Side-chain replacements in a nanobody against UPF0102 protein B6I35_08590

The target is UPF0102 protein B6I35_08590 from Chloroflexota.

Target sequence: MSKSRKGLGRLGEELAARKLEAMGYHIHERNWRCPLGEVDIVAKDGDVLAFVEVKTRRGRQFGTPEEAITPAKQTKLIDLAATYVQENDWPGDWRIDVAAVELTSGGKLLRLNIIKNAVGEC

Starting nanobody (each chain is numbered sequentially): EVQLVESGGGLVQPGRSLTLSCAASGFTVSENLMGWYRQAPGKQRELVAAIIEGYTEYADSVKGRFTISRDNAKNSIYLQMNSLRPEDTALYYCAALVITPNPDYDYWGQGTQVTVSS

Predicted starting complex, target first:
């Protein structure tokens, strides 16, 4: 028995994109794919290229989004970002961000948080 | 200055339809998360339907019967409620999440009563 959270994924990605734009990011790609996998959002934050992983949750108490990212997933995100940077000859800095989206059932509609540099040094 | 004003509630018999309306001011519905919530007596408030851009979500209990929609020219959202059941009886609220650089803000209307009874 399982409840899929994929129905929330598309709505969560749209919310993340809106928040990034409100924060001044410029969206370059949505759902960029290569043989290694998929990056949810590729966006420019000033002179830095940000690769954004969208994490959508429903109704749970949570720690930070980076606490939920396994070493294997971190490695995969780094490999995806490096692939994009190489394929597009990006000359500048880049990083990996996390967009944490939580839809609640209570009196608060949702929680949305962008964690810059979520994969890498603290 | 943000306001959400619901209308269209009432008393209806089971199996009938109603359309709820929510007029928004102080922000643009097309750019933000909009939704309908409901609260029955003695129960917690629950999500009924939500919309942002072309993406919608529905509570399992209303899928196939209710439809959320948006009219950008009127800066409004709607809830078309078909095949109403007694368990749909509740106070229905329009809600918005207005996204800013930091923080985001939740806004709620006053609610419109829907009563489904024979």

All structures here are computer models, and every effect on binding is predicted from them rather than measured.

1. What happens when the nanobody receives E53→R in CDR2 and A96→T in CDR3? Result: Predicted affinity falls, and the starting design remains the baseline. E53 forms a salt bridge with target R18 while lying near the like-charged target E14, and A96 only grazes target L109. The variant cannot be placed reliably on the target, so its contacts cannot show which replacement is responsible.

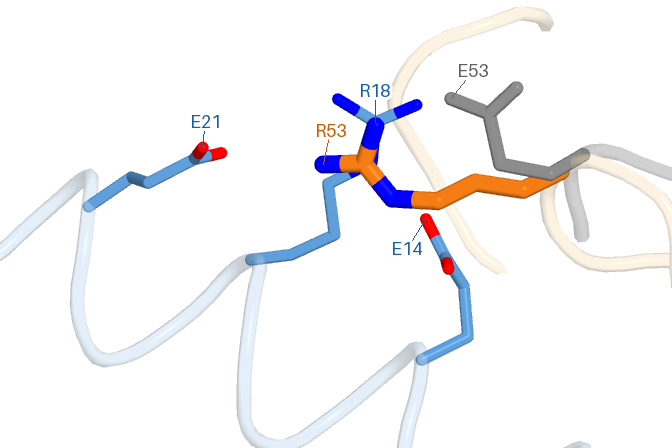
E53→R overlaid on the baseline pose near target E14, R18 and E21, with the old side chain gray, the new one orange and target residues blue. The close-ups each come from a single predicted structure, whose polar contacts are dashed; the description keeps to bonds found in a majority of the models.

2. How does P101→D in CDR3 affect the design? Result: It lowers predicted affinity and is not kept. P101 rests against target A22, and its backbone hydrogen-bonds to target K19. No dependable pose emerges with aspartate, whose charge may be poorly suited to a spot beside the alanine's methyl group.

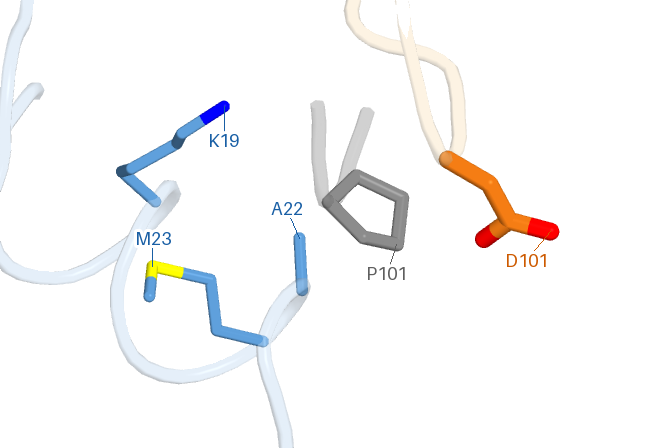
P101→D overlaid on the baseline pose near target K19, A22 and M23.

3. What about a hydrophobic replacement at the same position, P101→I? Result: Predicted affinity again falls, so proline stays. The binding geometry is uncertain here too. Nonpolar character alone seems insufficient beside target A22, and the branched isoleucine may crowd the site or alter the loop's shape.

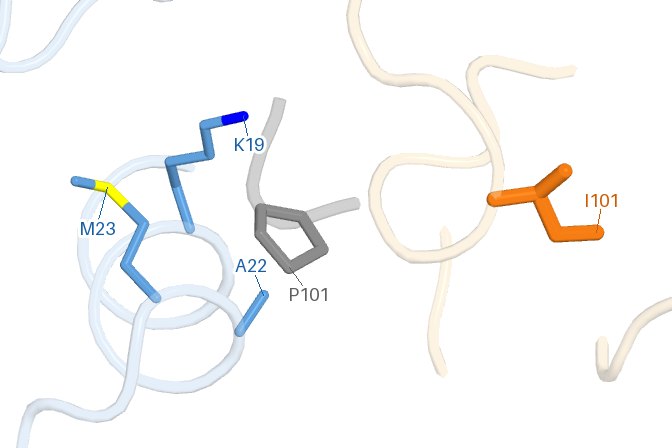
P101→I overlaid on the baseline pose near target K19, A22 and M23.

4. What follows from lengthening an acidic CDR3 side chain with D106→E? Result: Predicted affinity rises, and this variant becomes the baseline. D106 lies against K108 in a target loop. Glutamate keeps that contact, reaches target L109 and hydrogen-bonds to its backbone, so the extra methylene probably supplies useful reach. Elsewhere, the backbone of nanobody Y58 gains a hydrogen bond to target R58, while nanobody L33 and E57 lose contact with target L11 and G7, respectively.

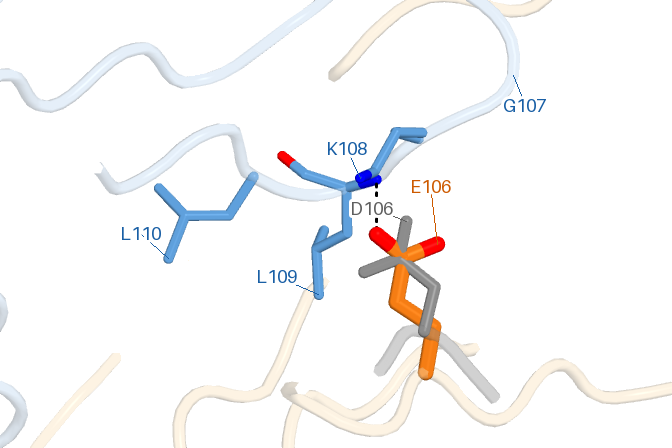
D106→E beside target G107, K108, L109 and L110.

5. How does the nanobody fare with L33→W in CDR1 and I99→M in CDR3? Result: Predicted affinity falls sharply, and neither replacement is kept. In the baseline, L33 meets target L15 and L109, while I99 lies along target R18 and K19. The variant has no reliable pose. Tryptophan could be too large for the space between the leucines, but methionine may also contribute.

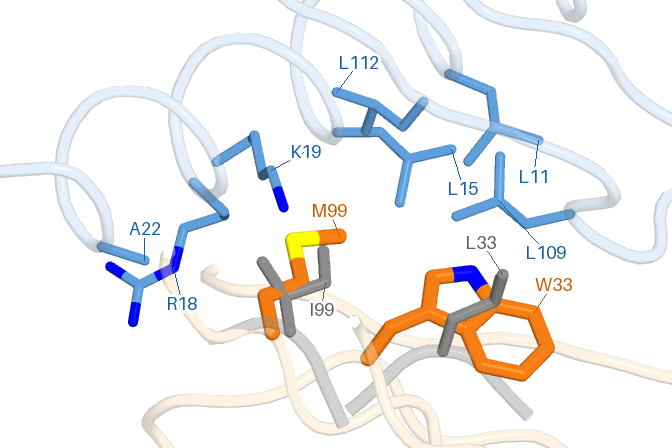
L33→W and I99→M among target residues including L15, R18, K19 and L109.

6. Does A59→V in CDR2 make a difference? Result: Predicted affinity is essentially unchanged, and the baseline keeps alanine. Both side chains merely brush target R58, suggesting that valine's added carbons find little to engage.

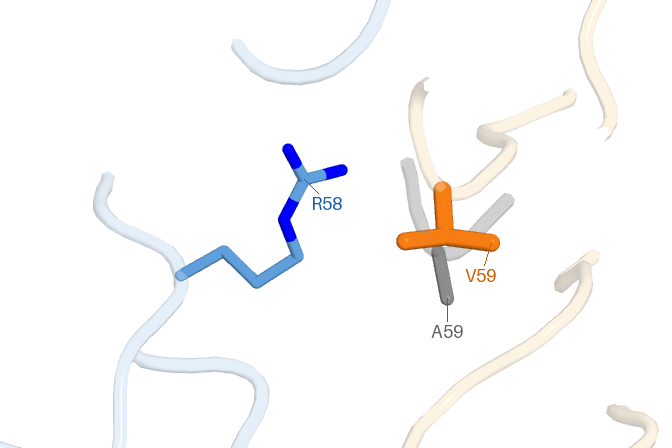
A59→V beside target R58.

7. What is the effect of the adjacent CDR3 replacements A96→Y and L97→G? Result: There is a large fall in predicted affinity, so the baseline stands. A96 is only just in reach of target L109, and L97 contacts target L110. With both replaced, the model finds no trustworthy arrangement. Tyrosine adds considerable bulk, while glycine removes a side chain and loosens the backbone; either could disturb the base of the loop.

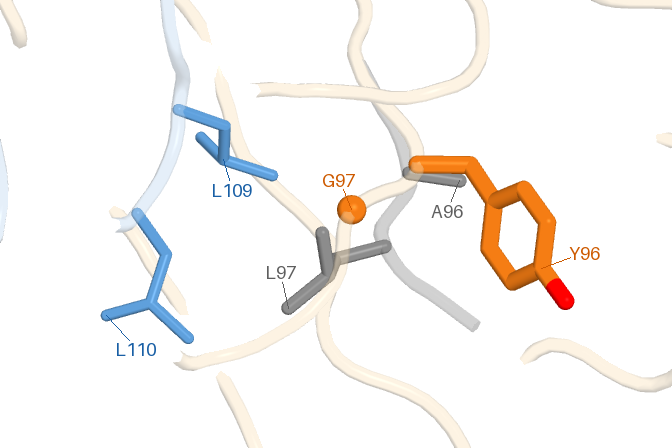
A96→Y and L97→G overlaid on the baseline pose near target L109 and L110.

8. What happens when L33→E in CDR1 accompanies Y58→P in CDR2? Result: Predicted affinity falls steeply, and the variant is set aside. Its pose is unresolved, but the old contacts suggest two causes. Glutamate puts a charge where L33 meets the nonpolar target L15 and L109, and proline constrains a stretch of backbone that hydrogen-bonds to target R58.

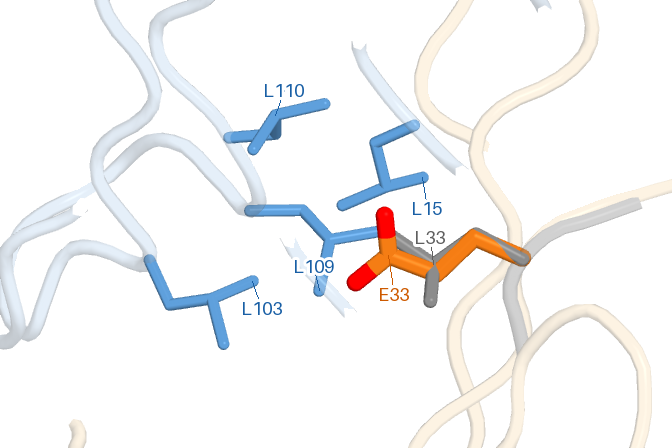
L33→E overlaid on the baseline pose near target L15, L103, L109 and L110.

9. How does T56→M in CDR2 compare with the baseline? Result: Predicted affinity holds about level, and threonine is retained. Despite its length, methionine makes the same glancing contact with target G7 and L11 as threonine does.

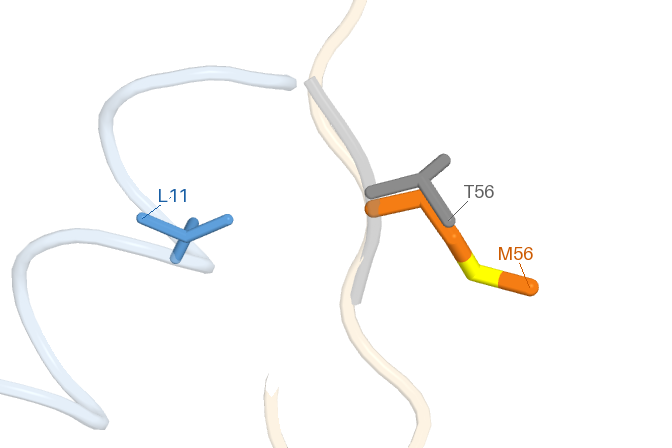
T56→M beside target L11.

10. What do A59→W in CDR2 and I99→E in CDR3 do together? Result: The pair brings a large fall in predicted affinity and is dropped. A59 scarcely reaches target R58, whereas I99 sits against target R18 and K19. Glutamate might seem suited to those basic residues, but their side chains also have hydrocarbon stems that isoleucine can cover. Without a reliable pose, loss of that packing cannot be distinguished from crowding by tryptophan.

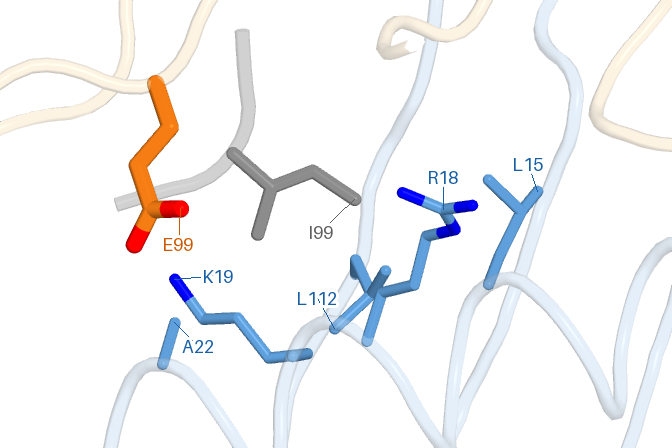
I99→E overlaid on the baseline pose near target L15, R18, K19, A22 and L112.

11. What comes of pairing E53→R in CDR2 with N102→G in CDR3? Result: Predicted affinity rises, and both replacements enter the baseline. Position 53 trades its salt bridge with target R18 for bridges with target E14 and E21. Arginine now sits near the like-charged target R18, but nanobody E31 gains a salt bridge to that residue, which may offset the repulsion. N102 only skimmed target K19, whereas the G102 backbone hydrogen-bonds to it. The backbone bonds from nanobody P101 to target K19 and nanobody Y58 to target R58 disappear. Neither replacement can take sole credit, and variant 1 shows that arginine does not ensure a gain in every context.

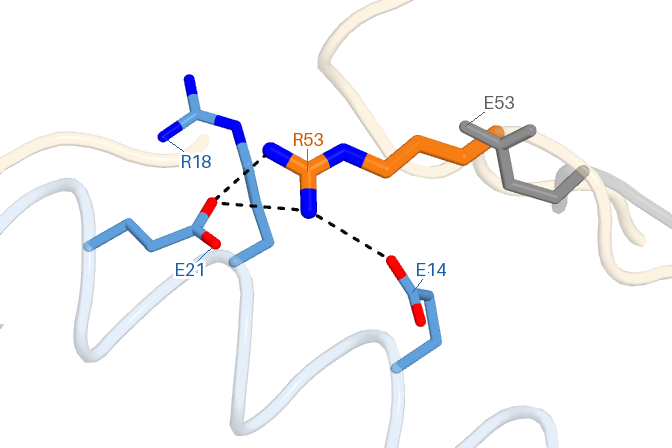
E53→R beside target E14, R18 and E21.

12. What if that CDR2 position then undergoes R53→P? Result: Predicted affinity falls, so arginine stays. Proline still touches target R18 but cannot form the salt bridges to target E14 and E21. The pose shifts: nanobody E31 loses its bonds to target R18, and nanobody L33 leaves target L109. A new backbone hydrogen bond between nanobody L47 and target G106 apparently does not compensate.

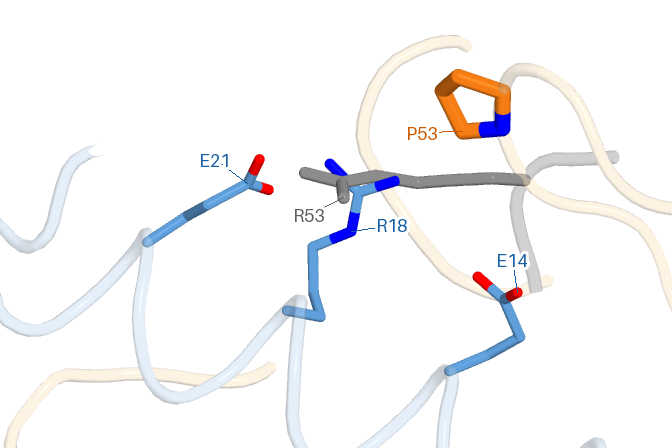
R53→P beside target E14, R18 and E21.

13. How does the design respond to Y55→V in CDR2? Result: A rise in predicted affinity makes this the new baseline. Tyrosine lies against R10 and E14 on the target helix. Valine keeps both contacts and adds target L11, suggesting that a compact hydrophobic group fits the helix more closely. Nanobody E57 also regains target G7, although nanobody L33 and L97 lose contact with target L109.

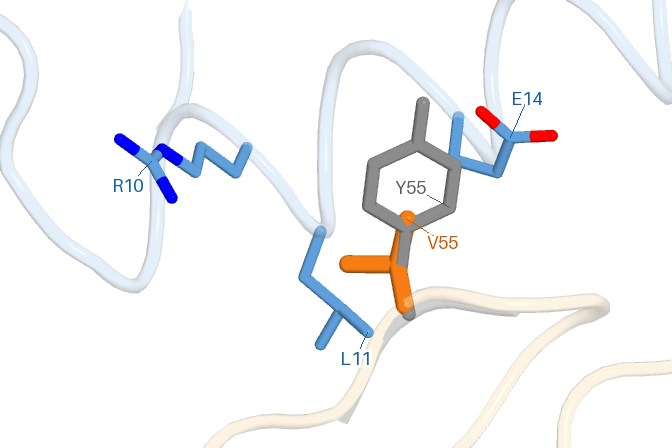
Y55→V beside target R10, L11 and E14.

14. What does P101→S in CDR3 do to this baseline? Result: Predicted affinity hardly moves, and proline is retained. Packing against target A22 gives way to light contact with target K19, A22 and M23, while nanobody L33 recovers target L109. Serine may be easier to accommodate than aspartate or isoleucine, though those were tested before the neighboring position became glycine.

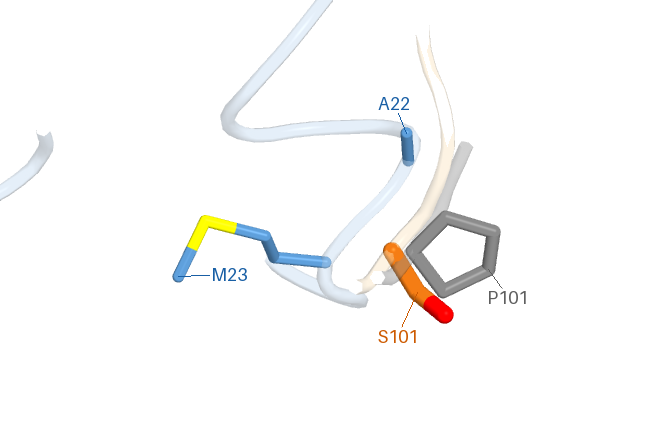
P101→S beside target A22 and M23.

15. What is the effect of introducing an aromatic ring with I52→F in CDR2? Result: Predicted affinity falls, and isoleucine remains. Both residues contact target E14, L15 and R18, but their surroundings change. Nanobody E31 loses its salt bridge to target R18, and nanobody R53 loses packing against target E14. The ring may unsettle this charged cluster enough to outweigh gains elsewhere, which include hydrogen bonds from nanobody Y37 and E57 to the target backbone at T104 and L8.

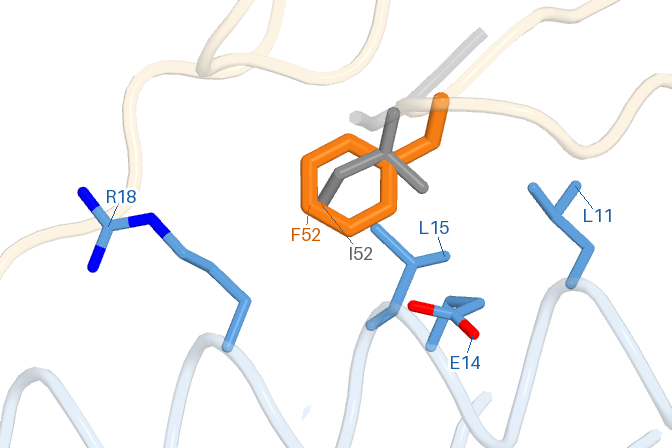
I52→F beside target L11, E14, L15 and R18.

16. How do D104→A and E106→D in CDR3 act together? Result: Predicted affinity falls, leaving the baseline as it is. D104 forms a salt bridge with target K19, and E106 engages target K108 and L109. Neither new residue holds a steady target contact, although the nanobody P101 backbone regains its bond to target K19. Variant 4 suggests that shortening E106 contributes; the cost of losing D104 is not isolated.

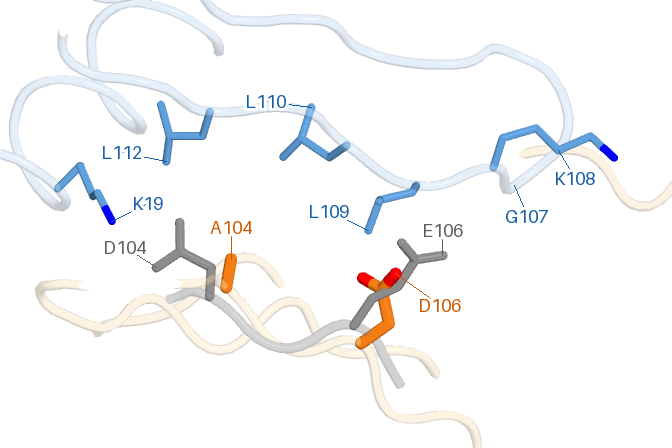
D104→A and E106→D among target residues including K19, K108 and L109.

17. What happens when L97→D places a charge in CDR3? Result: Predicted affinity stays about the same, and leucine is kept. Contact with target L110 is exchanged for a salt bridge to target K108 and packing against target L109. Among other changes, nanobody W108 gains contact with target K108, while nanobody Y37 and E106 lose packing against target L109. The gains and losses plausibly cancel.

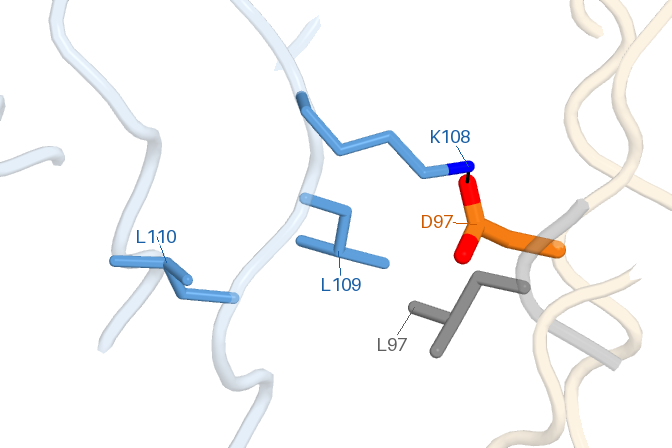
L97→D beside target K108, L109 and L110.

18. How does removing a CDR2 charge with E57→V affect the design? Result: There is no appreciable change in predicted affinity, so glutamate stays. Valine preserves the contacts with target G7 and L8, and both it and nanobody I52 gain contact with target L11. The charge appears dispensable, and the contacts do not explain why the added packing brings no benefit.

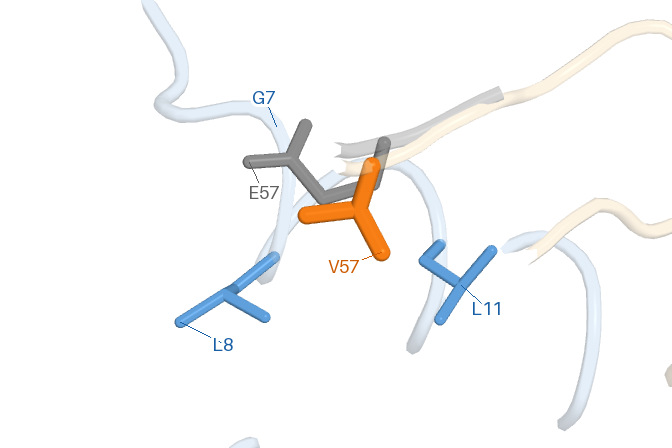
E57→V beside target G7, L8 and L11.

The best design overall is variant 13, which carries E53→R, Y55→V, N102→G and D106→E. Its predicted affinity is far above that of the starting nanobody, and its interface is modelled with confidence.

Final sequence: EVQLVESGGGLVQPGRSLTLSCAASGFTVSENLMGWYRQAPGKQRELVAAIIRGVTEYADSVKGRFTISRDNAKNSIYLQMNSLRPEDTALYYCAALVITPGPDYEYWGQGTQVTVSS

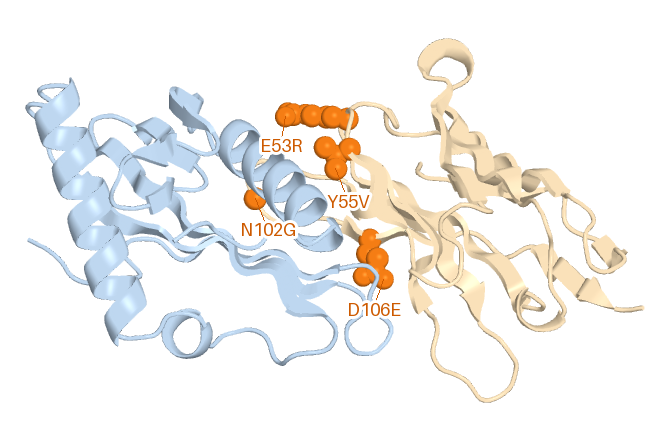
The final complex, with the target pale blue, the nanobody pale orange and the side chains that differ from the start shown as orange spheres.

The predictions favor a binder that engages both the target helix from G7 to M23 and the target segment from K108 to L110. Along the helix, they favor aliphatic side chains of modest size: isoleucine over phenylalanine at nanobody position 52, and valine over tyrosine at 55. Nanobody L33 and I99 also cover target L15 and seem worth preserving, although each was replaced only alongside another residue.

Around this packing, the models favor matched charges, with nanobody R53 facing target E14 and E21, nanobody E31 facing target R18, and nanobody D104 facing target K19. That lysine also bonds to the nanobody backbone at T100 and G102, and the gain with R53 appears in company with G102. At nanobody position 106, glutamate is preferred to aspartate, probably because it reaches the backbone of target L109.

Nanobody positions 56, 57, 59 and 97 tolerate the single replacements tried without predicted gain, and position 101 accepts serine. The predictions argue against proline at 53, aspartate or isoleucine at 101, and shortening 104 and 106 together. They weigh most heavily against the paired changes that replace L33 or I99, or that combine a bulky residue at 96 with glycine at 97.